Side-chain substitutions in a minibinder against a VRR-NUC domain-containing protein

The target was a VRR-NUC domain-containing protein from Acetatifactor.

Target sequence: MREKEIEKYLVNRAAEMGGRALKFVSPGCTGVPDRLVILPGGKIGFLELKAPGKKLRKEQYHRIRRLWDLGCWADAADSREGVDLFLKSLSTGIPVPARAPGMLETEEEP

Starting minibinder sequence: DDEEFRKLVDLIKKYKRKAKKNENIDEDDLDEFWKQFNELFKKIQKRRKKKKKKKKDGDEEEEEEEEDFIFELKREAAEAIAELFKKIQ

Predicted structure:
């Protein structure tokens, strides 16, 4: 499964829920999630998409944690299941981690 | 003093006021906001990259401040989008 397939799933699922998935245009910026998801009622969240098995860098992980600490919905997903968990959390207002890959793996980076 | 930053702030204020005034707001308005935001956002990031200029010792603290600045811009845009989307449906 490729990141583009997960992106299409996110876009379709958000639309089915009456929302939108938007993308920031960032020339080479790192550390901040590049997807903005909005659902009915003005519920917004930031999501970083990864191909399955790709890890978050420490900087990306810390940015997501920081957003969450500030009361923003933020997470990472590397699967359709992760996208569904994120959308459910955003829709219900009940936090359920989308199983961010960086929390399961080592800190080393290429 | 930053012209692109001031334009970005004005854009956000414009669309937040539009949402508050109960004007006819639809998905075209949201799409136009997002398009204009990303155009300004891209220019701001490019210019800040040029201003950073290579210093002899590579300044990691400035890179963290740049990321914090970018985060705040994304947060402000997200708030505006949330307000517009409430008015759509």
């Amino acid at each position: 499964m490729r990141e583009k397939e997960i992106e299409k799933y996110l876009v379709n699922r958000a639309a089915e829920m009456g929302g939108r998935a938007l993308k920031f245009v960032s020339p080479g910026c790192t550390g901040v999630p590049d997807r903005l998801v909005i659902l009915p009622g003005g519920k917004i969240g930031f999501l970083e998409l990864k191909a399955p098995g790709k890890k978050l860098r420490k900087e990306q992980y810390h940015r997501i944690r920081r957003l969450w600490d500030l009361g923003c919905w933020a997470d990472a997903a590397d699967s359709r299941e992760g996208v569904d968990l994120f959308l459910k959390s955003l829709s219900t207002g009940i936090p359920v981690p989308a199983r961010a890959p960086g929390m399961l793996e080592t800190e080393e980076e290429p | 003093d930053d012209e692109e930053f001031r334009k970005l702030v004005d854009l956000i204020k414009k669309y937040k006021r539009k949402a508050k005034k109960n004007e006819n707001i639809d998905e075209d308005d949201l799409d136009e906001f997002w398009k204009q935001f990303n155009e300004l956002f891209k220019k701001i990031q490019k210019r800040r990259k040029k201003k950073k200029k290579k210093k002899k010792d590579g300044d990691e603290e400035e890179e963290e401040e740049e990321e914090d600045f970018i985060f705040e811009l994304k947060r402000e845009a997200a708030e505006a989008i949330a307000e517009l989307f409430k008015k759509i449906q």

All structures and all effects of sequence changes described here were inferred from computational predictions, and none was measured.

The first mutant carried Y15→L, at a position in binder helix 1 that had no stable contact with the target. The predicted verdict was greatly reduced binding. The mutant could not be placed on the target with confidence. No interface contact accounted for this, although the tyrosine may have helped hold the binder's helices together. The starting design remained the template, the best design so far and the one on which each new mutant was built.

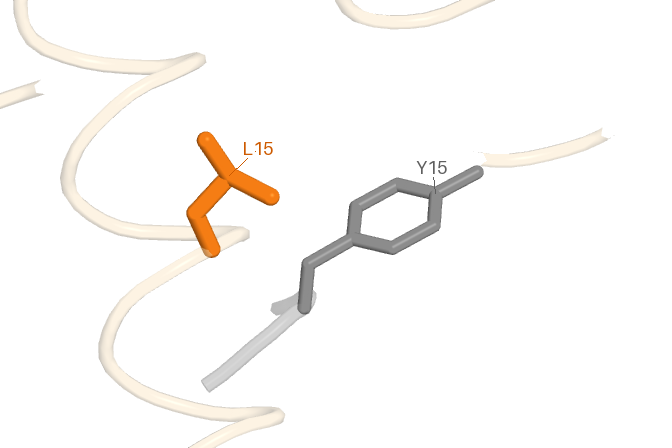
Y15→L, with no target residue near enough to draw; close-ups show the old side chain in gray, the new one in orange and target residues in blue. Each close-up shows one of several predicted models, with close polar atoms joined by dashes; only those that persist from model to model count as bonds in the text.

L30→G removed a helix 2 side chain that only grazed target R20 and L22. This mutant was expected to bind far more weakly than the template. It too lacked a reliable docked position. Such light contact seemed an insufficient explanation, and the leucine may also have supported the binder's fold, which a flexible glycine would loosen.

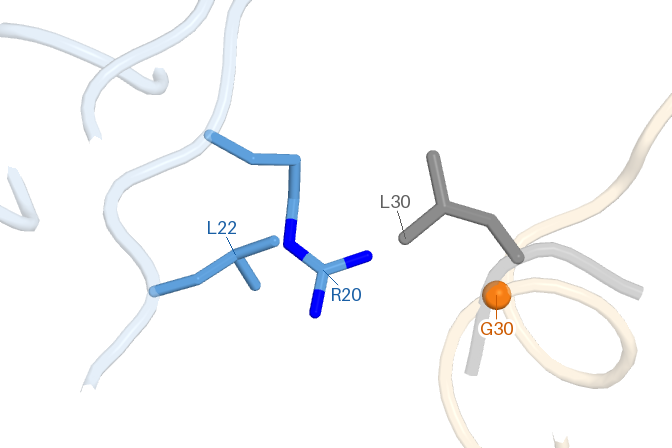
L30→G overlaid on the template's pose, beside target R20 and L22.

L30→E/A78→F changed the same leucine together with a helix 3 alanine that lay against target L36 and F46. When the pair was modelled, the complex was severely destabilized. No credible binding arrangement emerged. A charge in place of the leucine or a bulky ring in the space of a methyl group could each have been responsible.

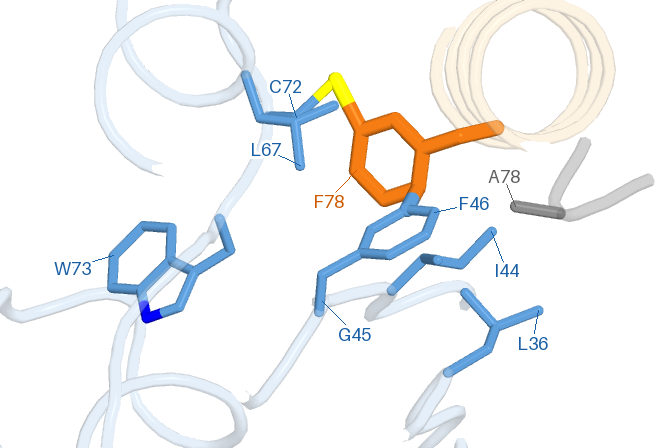
A78→F among target residues including L36, I44, F46 and L67.

K74→I replaced a helix 3 lysine that rested on target F24 and V32 and hydrogen-bonded to the backbone of P33. The resulting binder was predicted to adhere to the target better than the template. The isoleucine gave up the hydrogen bond and packed against target V32 and F46, while binder F41 shifted from target F24 to S26. In these largely nonpolar surroundings, a branched hydrocarbon probably avoided the cost of burying a charge, which the hydrogen bond may not have repaid. This mutant became the template.

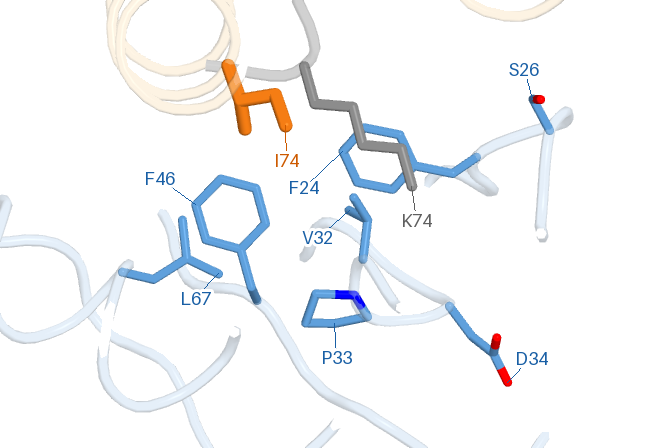
K74→I with nearby target residues, including F24, V32, P33 and F46.

L8→F/N22→E altered helix 1 and a binder loop, at positions without lasting target contact. With these substitutions, the binder's predicted grip was about the same. Neither new side chain engaged the target, consistent with the neutral result, and the template was retained.

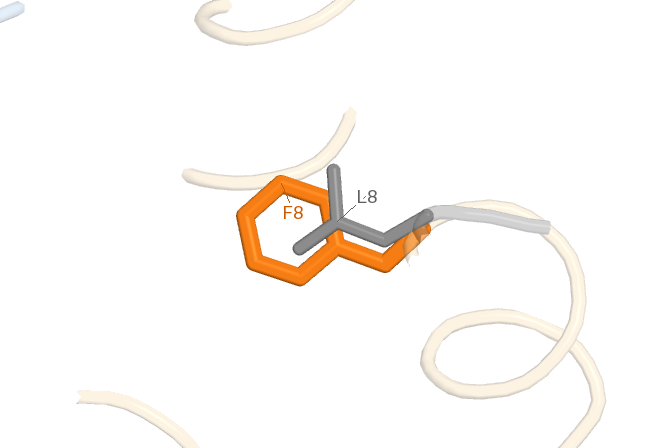
L8→F, with no target residue within drawing range.

D1→G/R75→A combined a change at the binder's N-terminus, which did not engage the target, with shortening of a helix 3 arginine that lay on target L70 and C72. The computed verdict was improved binding. A75 kept the contact with L70, and G1 stayed off the interface. In helix 2, binder F41 returned to target F24 and also met P27, while binder K42 reached target V25. Removing a long, positive side chain near the target's arginine-bearing helix may have allowed a closer fit, although neither substitution was tested alone. Both were carried forward with I74 in the new template.

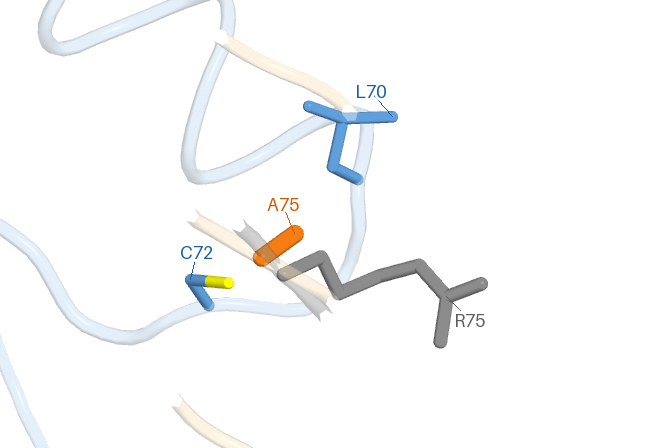
R75→A next to target L70 and C72.

K18→E/N22→E introduced acidic residues in helix 1 and the loop, where neither original residue had a persistent target contact. The mutant was expected to bind more weakly than the template. The glutamates stayed clear of the target, yet binder F41, I44 and R48 lost their respective contacts with target F24, P27 and G28. The added negative charge may have disturbed the binder's helices, but the contacts offered no direct explanation.

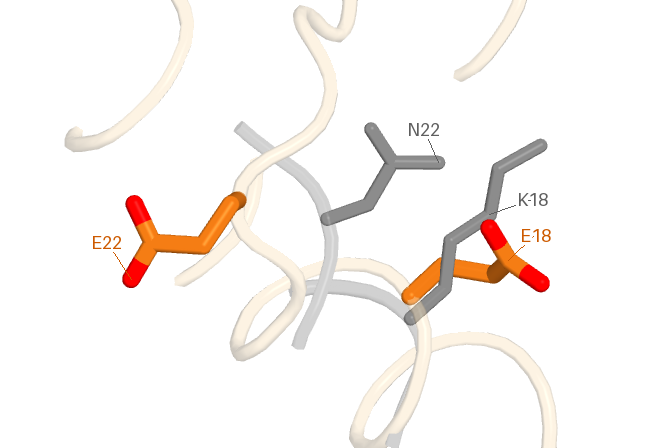
K18→E/N22→E, with no target residue close enough to show.

I81→T altered a helix 3 residue seated on a hydrophobic patch formed by target L22, L36, I38 and I44. In the model, the complex was strongly destabilized. Threonine still touched L36, I38 and I44 but no longer reached L22. Being smaller and polar, it probably underfilled the patch and placed a hydroxyl group among hydrocarbons. New salt bridges from binder E67 and D68 to target R66 did not compensate.

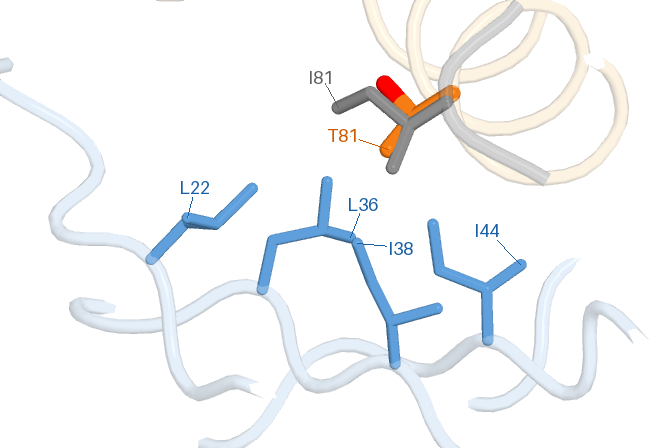
I81→T against target L22, L36, I38 and I44.

R48→Y exchanged a helix 2 arginine that packed against target G28 and hydrogen-bonded to its backbone. The binder bearing it was predicted to hold the target far less well than the template. The tyrosine found no stable contact, and binder F41, I44 and Q45 all lost their packing on target P27. The arginine's flexible reach and hydrogen-bond donors may have secured this target loop in a way that a rigid ring could not.

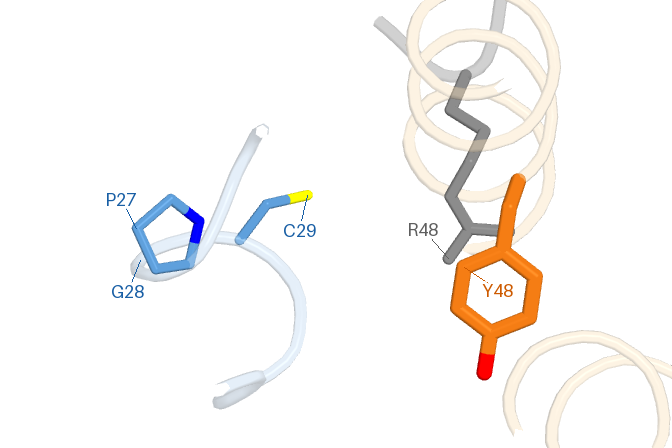
R48→Y beside target P27, G28 and C29.

D31→F/F37→W changed two helix 2 residues, an aspartate salt-bridged to target R20 and a phenylalanine lying on target F24. With this pair, the modelled grip was much poorer. F31 lost the salt bridge and made no steady contact in its place, whereas W37 still met F24. The missing charge pair was a plausible cause, but crowding by the larger tryptophan could not be excluded.

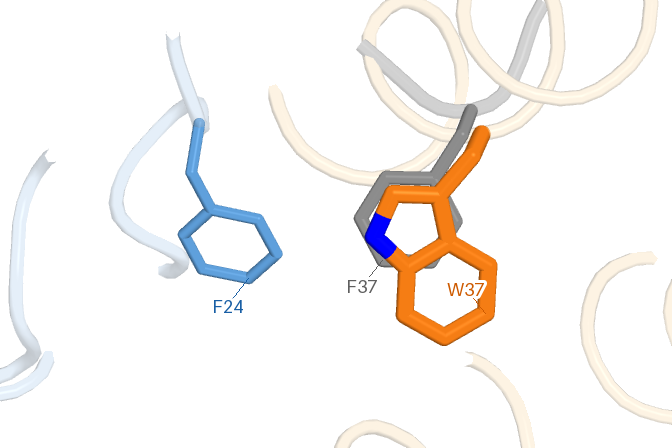
F37→W alongside target F24.

L11→Y enlarged a helix 1 residue that had no regular contact with the target. The predicted result was a large reduction in binding. The tyrosine also stayed off the interface, but binder F41 lost target F24 and P27, and binder I44 lost P27. The effect was presumably indirect, with a larger, more polar side chain inside the binder displacing helix 2.

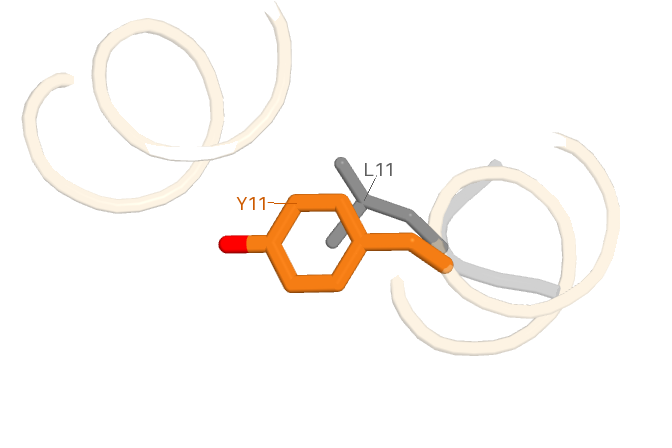
L11→Y, which had no target residue near enough to draw.

L8→F, again at a helix 1 position away from the target, was next examined alone. The mutant was expected to bind far more weakly than the template. F8 made no stable target contact, but binder F41 and I44 left target P27, and binder K42 left V25. The same substitution had been tolerated alongside N22→E in the earlier template, so its effect apparently depended on the rest of the sequence, for reasons the contacts did not reveal.

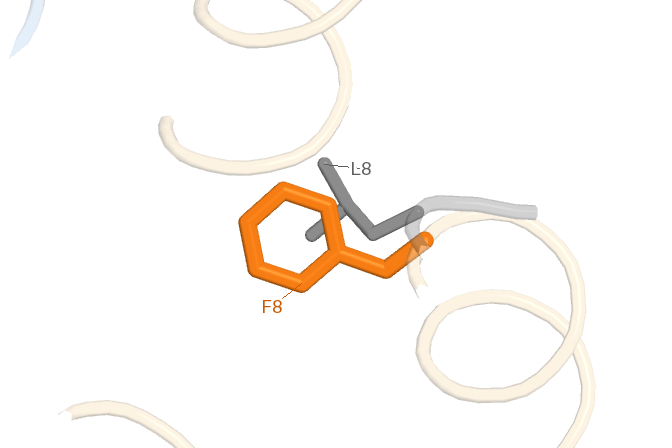
L8→F as a single substitution, with no target residue in drawing range.

L11→Y/F85→W paired the helix 1 tyrosine with a change to a helix 3 phenylalanine that covered target G19, R20, I38, L39 and P40. Modelling gave a greatly destabilized complex. W85 retained G19, R20 and I38 and hydrogen-bonded to the backbone of L39, but lost P40, while Y11 remained off the interface. Since L11→Y alone had been very unfavorable, the tryptophan could not be judged beyond its failure to rescue the mutant.

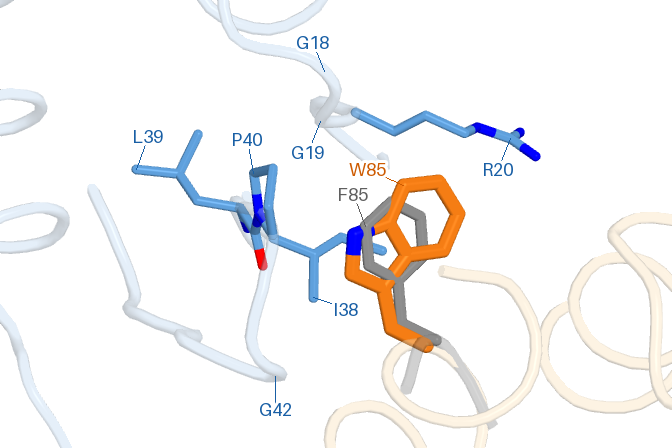
F85→W with target residues including G19, R20, I38, L39 and P40.

L11→Y/N22→E combined two substitutions at positions lacking steady target contacts. This binder was predicted to adhere much less well than the template. Neither new residue engaged the target, while binder I44 lost target P27 and binder R48 lost its hydrogen bond to G28. The tyrosine was the likelier cause, given its effect alone.

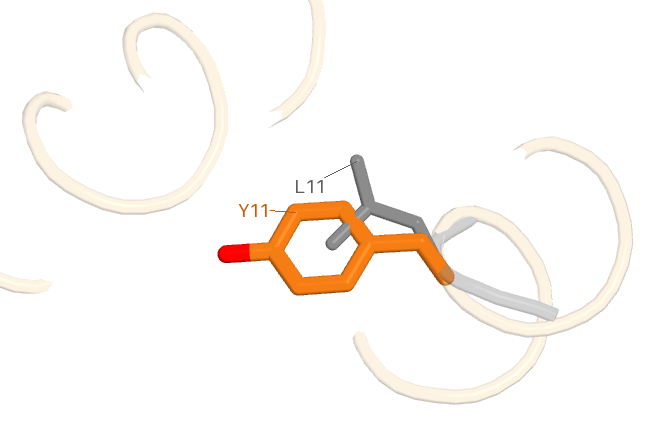
L11→Y, with no target residue close enough to appear.

K7→A/N22→E joined the loop substitution to the shortening of a helix 1 lysine, neither site being in regular contact with the target. The computed grip was roughly equal to the template's. Both positions stayed off the interface, although binder Q45 gained packing on target S26 and binder E67 lost its salt bridge to target R63. Both sites were probably exposed enough to tolerate these changes, which were not carried forward.

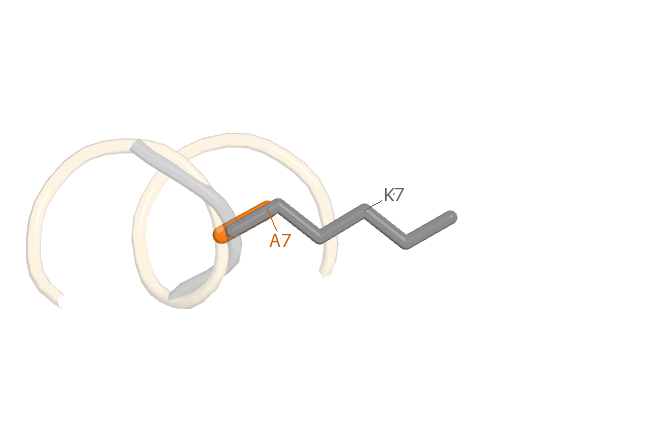
K7→A, with no target residue near enough to show.

D68→S removed a helix 3 carboxylate that formed a salt bridge with target R63. The verdict from the model was reduced binding. Serine only brushed target R66, and although binder E67 gained a salt bridge to that arginine, binder N38 and F41 lost their packing on target F24. A short, neutral side chain presumably complemented this basic patch less well than aspartate.

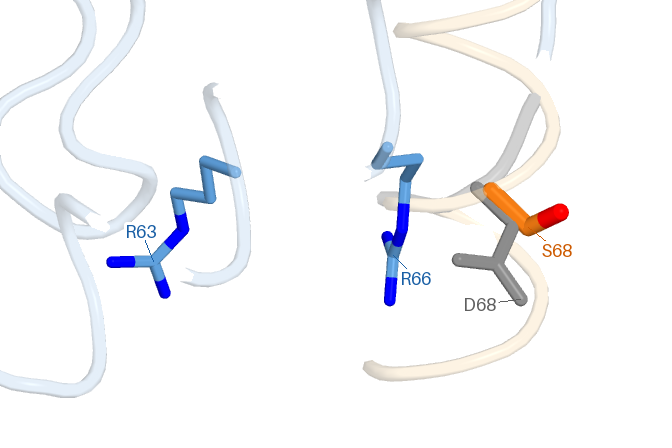
D68→S near target R63 and R66.

L11→Y/A19→L enlarged two helix 1 residues, neither of which had a lasting target contact. The mutant was expected to show much weaker binding than the template. Neither replacement engaged the target, but binder E27 lost its salt bridge to target R20, and binder F41 and I44 lost P27. The result resembled that of L11→Y alone, leaving the contribution of A19→L unresolved.

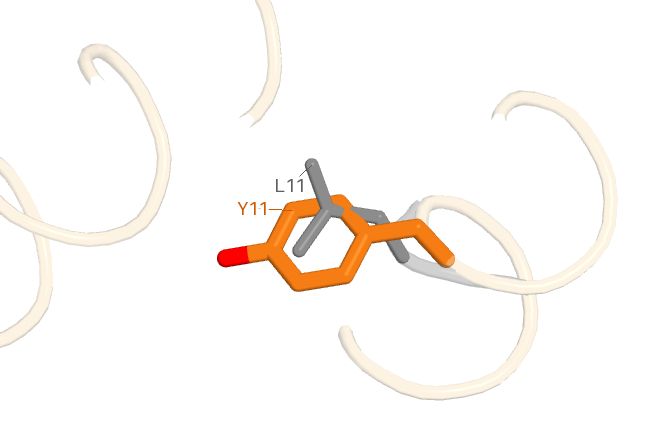
L11→Y, shown without target residues because none lay close enough.

W34→Y altered a helix 2 tryptophan that spanned target L22, K23, F24 and L36 and hydrogen-bonded to the backbone of K23. When it was modelled, the complex was greatly destabilized. Tyrosine preserved the hydrogen bond and the contacts with L22 and K23, but did not reach F24 or L36. Binder N38 also lost its hold on target K23 and F24. The broad nonpolar face of the indole therefore appeared to matter, since keeping the hydrogen bond was not enough.

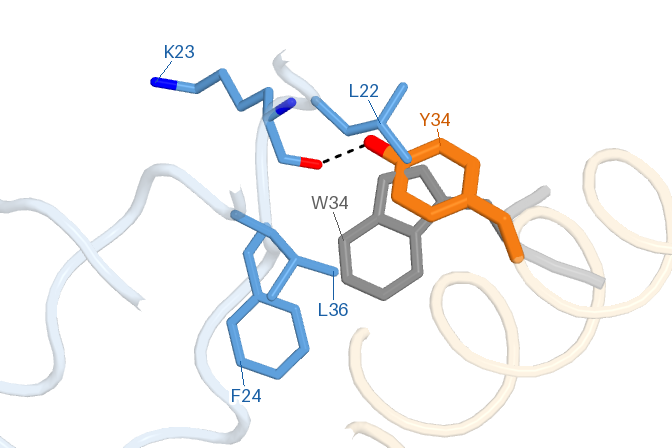
W34→Y against target L22, K23, F24 and L36.

F71→H/K86→H changed two helix 3 residues. The phenylalanine lay between target C29, G31 and V32 on one side and R63, R66 and L67 on the other, while the lysine rested on target G41 and G42. With both histidines, the predicted grip was far worse. H71 kept only the contacts with R63, R66 and L67, and H86 made no stable contact. A smaller, more polar ring probably bridged the target's loop and helix poorly, though the loss at position 86 may also have contributed.

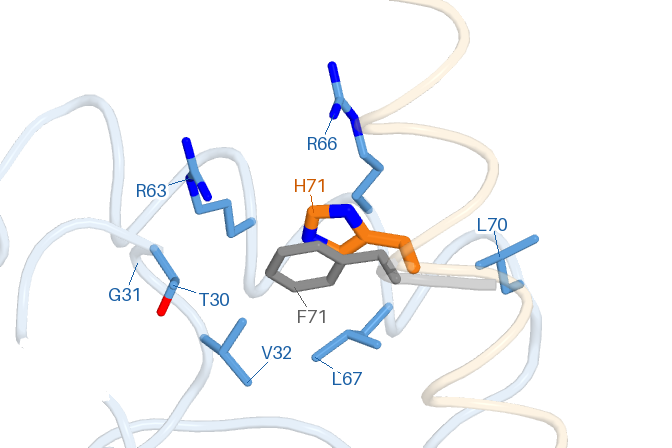
F71→H among target residues including G31, V32, R63, R66 and L67.

The best design overall was thus D1→G/K74→I/R75→A, which had a confidently modelled interface and was predicted to bind far better than the starting design.

Final sequence: GDEEFRKLVDLIKKYKRKAKKNENIDEDDLDEFWKQFNELFKKIQKRRKKKKKKKKDGDEEEEEEEEDFIFELIAEAAEAIAELFKKIQ

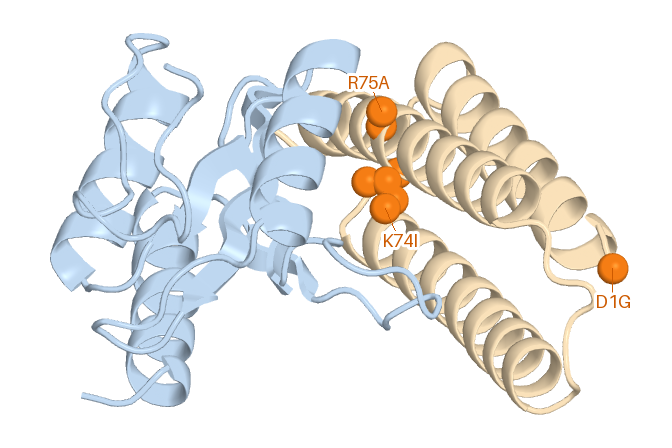
The whole final complex, with the target in pale blue, the binder in pale orange and the side chains that differ from the start as orange spheres.

Taken together, the predictions favored a hydrophobic interface carried by binder helices 2 and 3. Its best-supported features were tryptophan at position 34 across target L22, K23, F24 and L36, isoleucine at 81 on the neighboring nonpolar patch, and isoleucine in preference to lysine at 74 against target F24, V32 and F46. Phenylalanines at 37, 71 and 85 and alanines at 75 and 78 completed this surface, although these positions were varied only in double mutants.

Around this core, the predictions favored arginine at binder position 48 for the backbone of target G28, and aspartate at 68 opposite target R63. Binder E27 and D31 paired with target R20, and binder E72 with target R66, but their individual value was not established. Packing of binder F41 and I44 on target P27 was often lost in mutants predicted to bind more weakly, and extra salt bridges to R66 did not make up for such losses.

The predictions argued against smaller or more polar side chains at binder positions 34 and 81, and against replacing L30 with glycine. They also favored leaving L11 and Y15, and in the final background L8, unchanged, since these helix 1 residues lay off the interface yet probably helped to position the helices that met the target.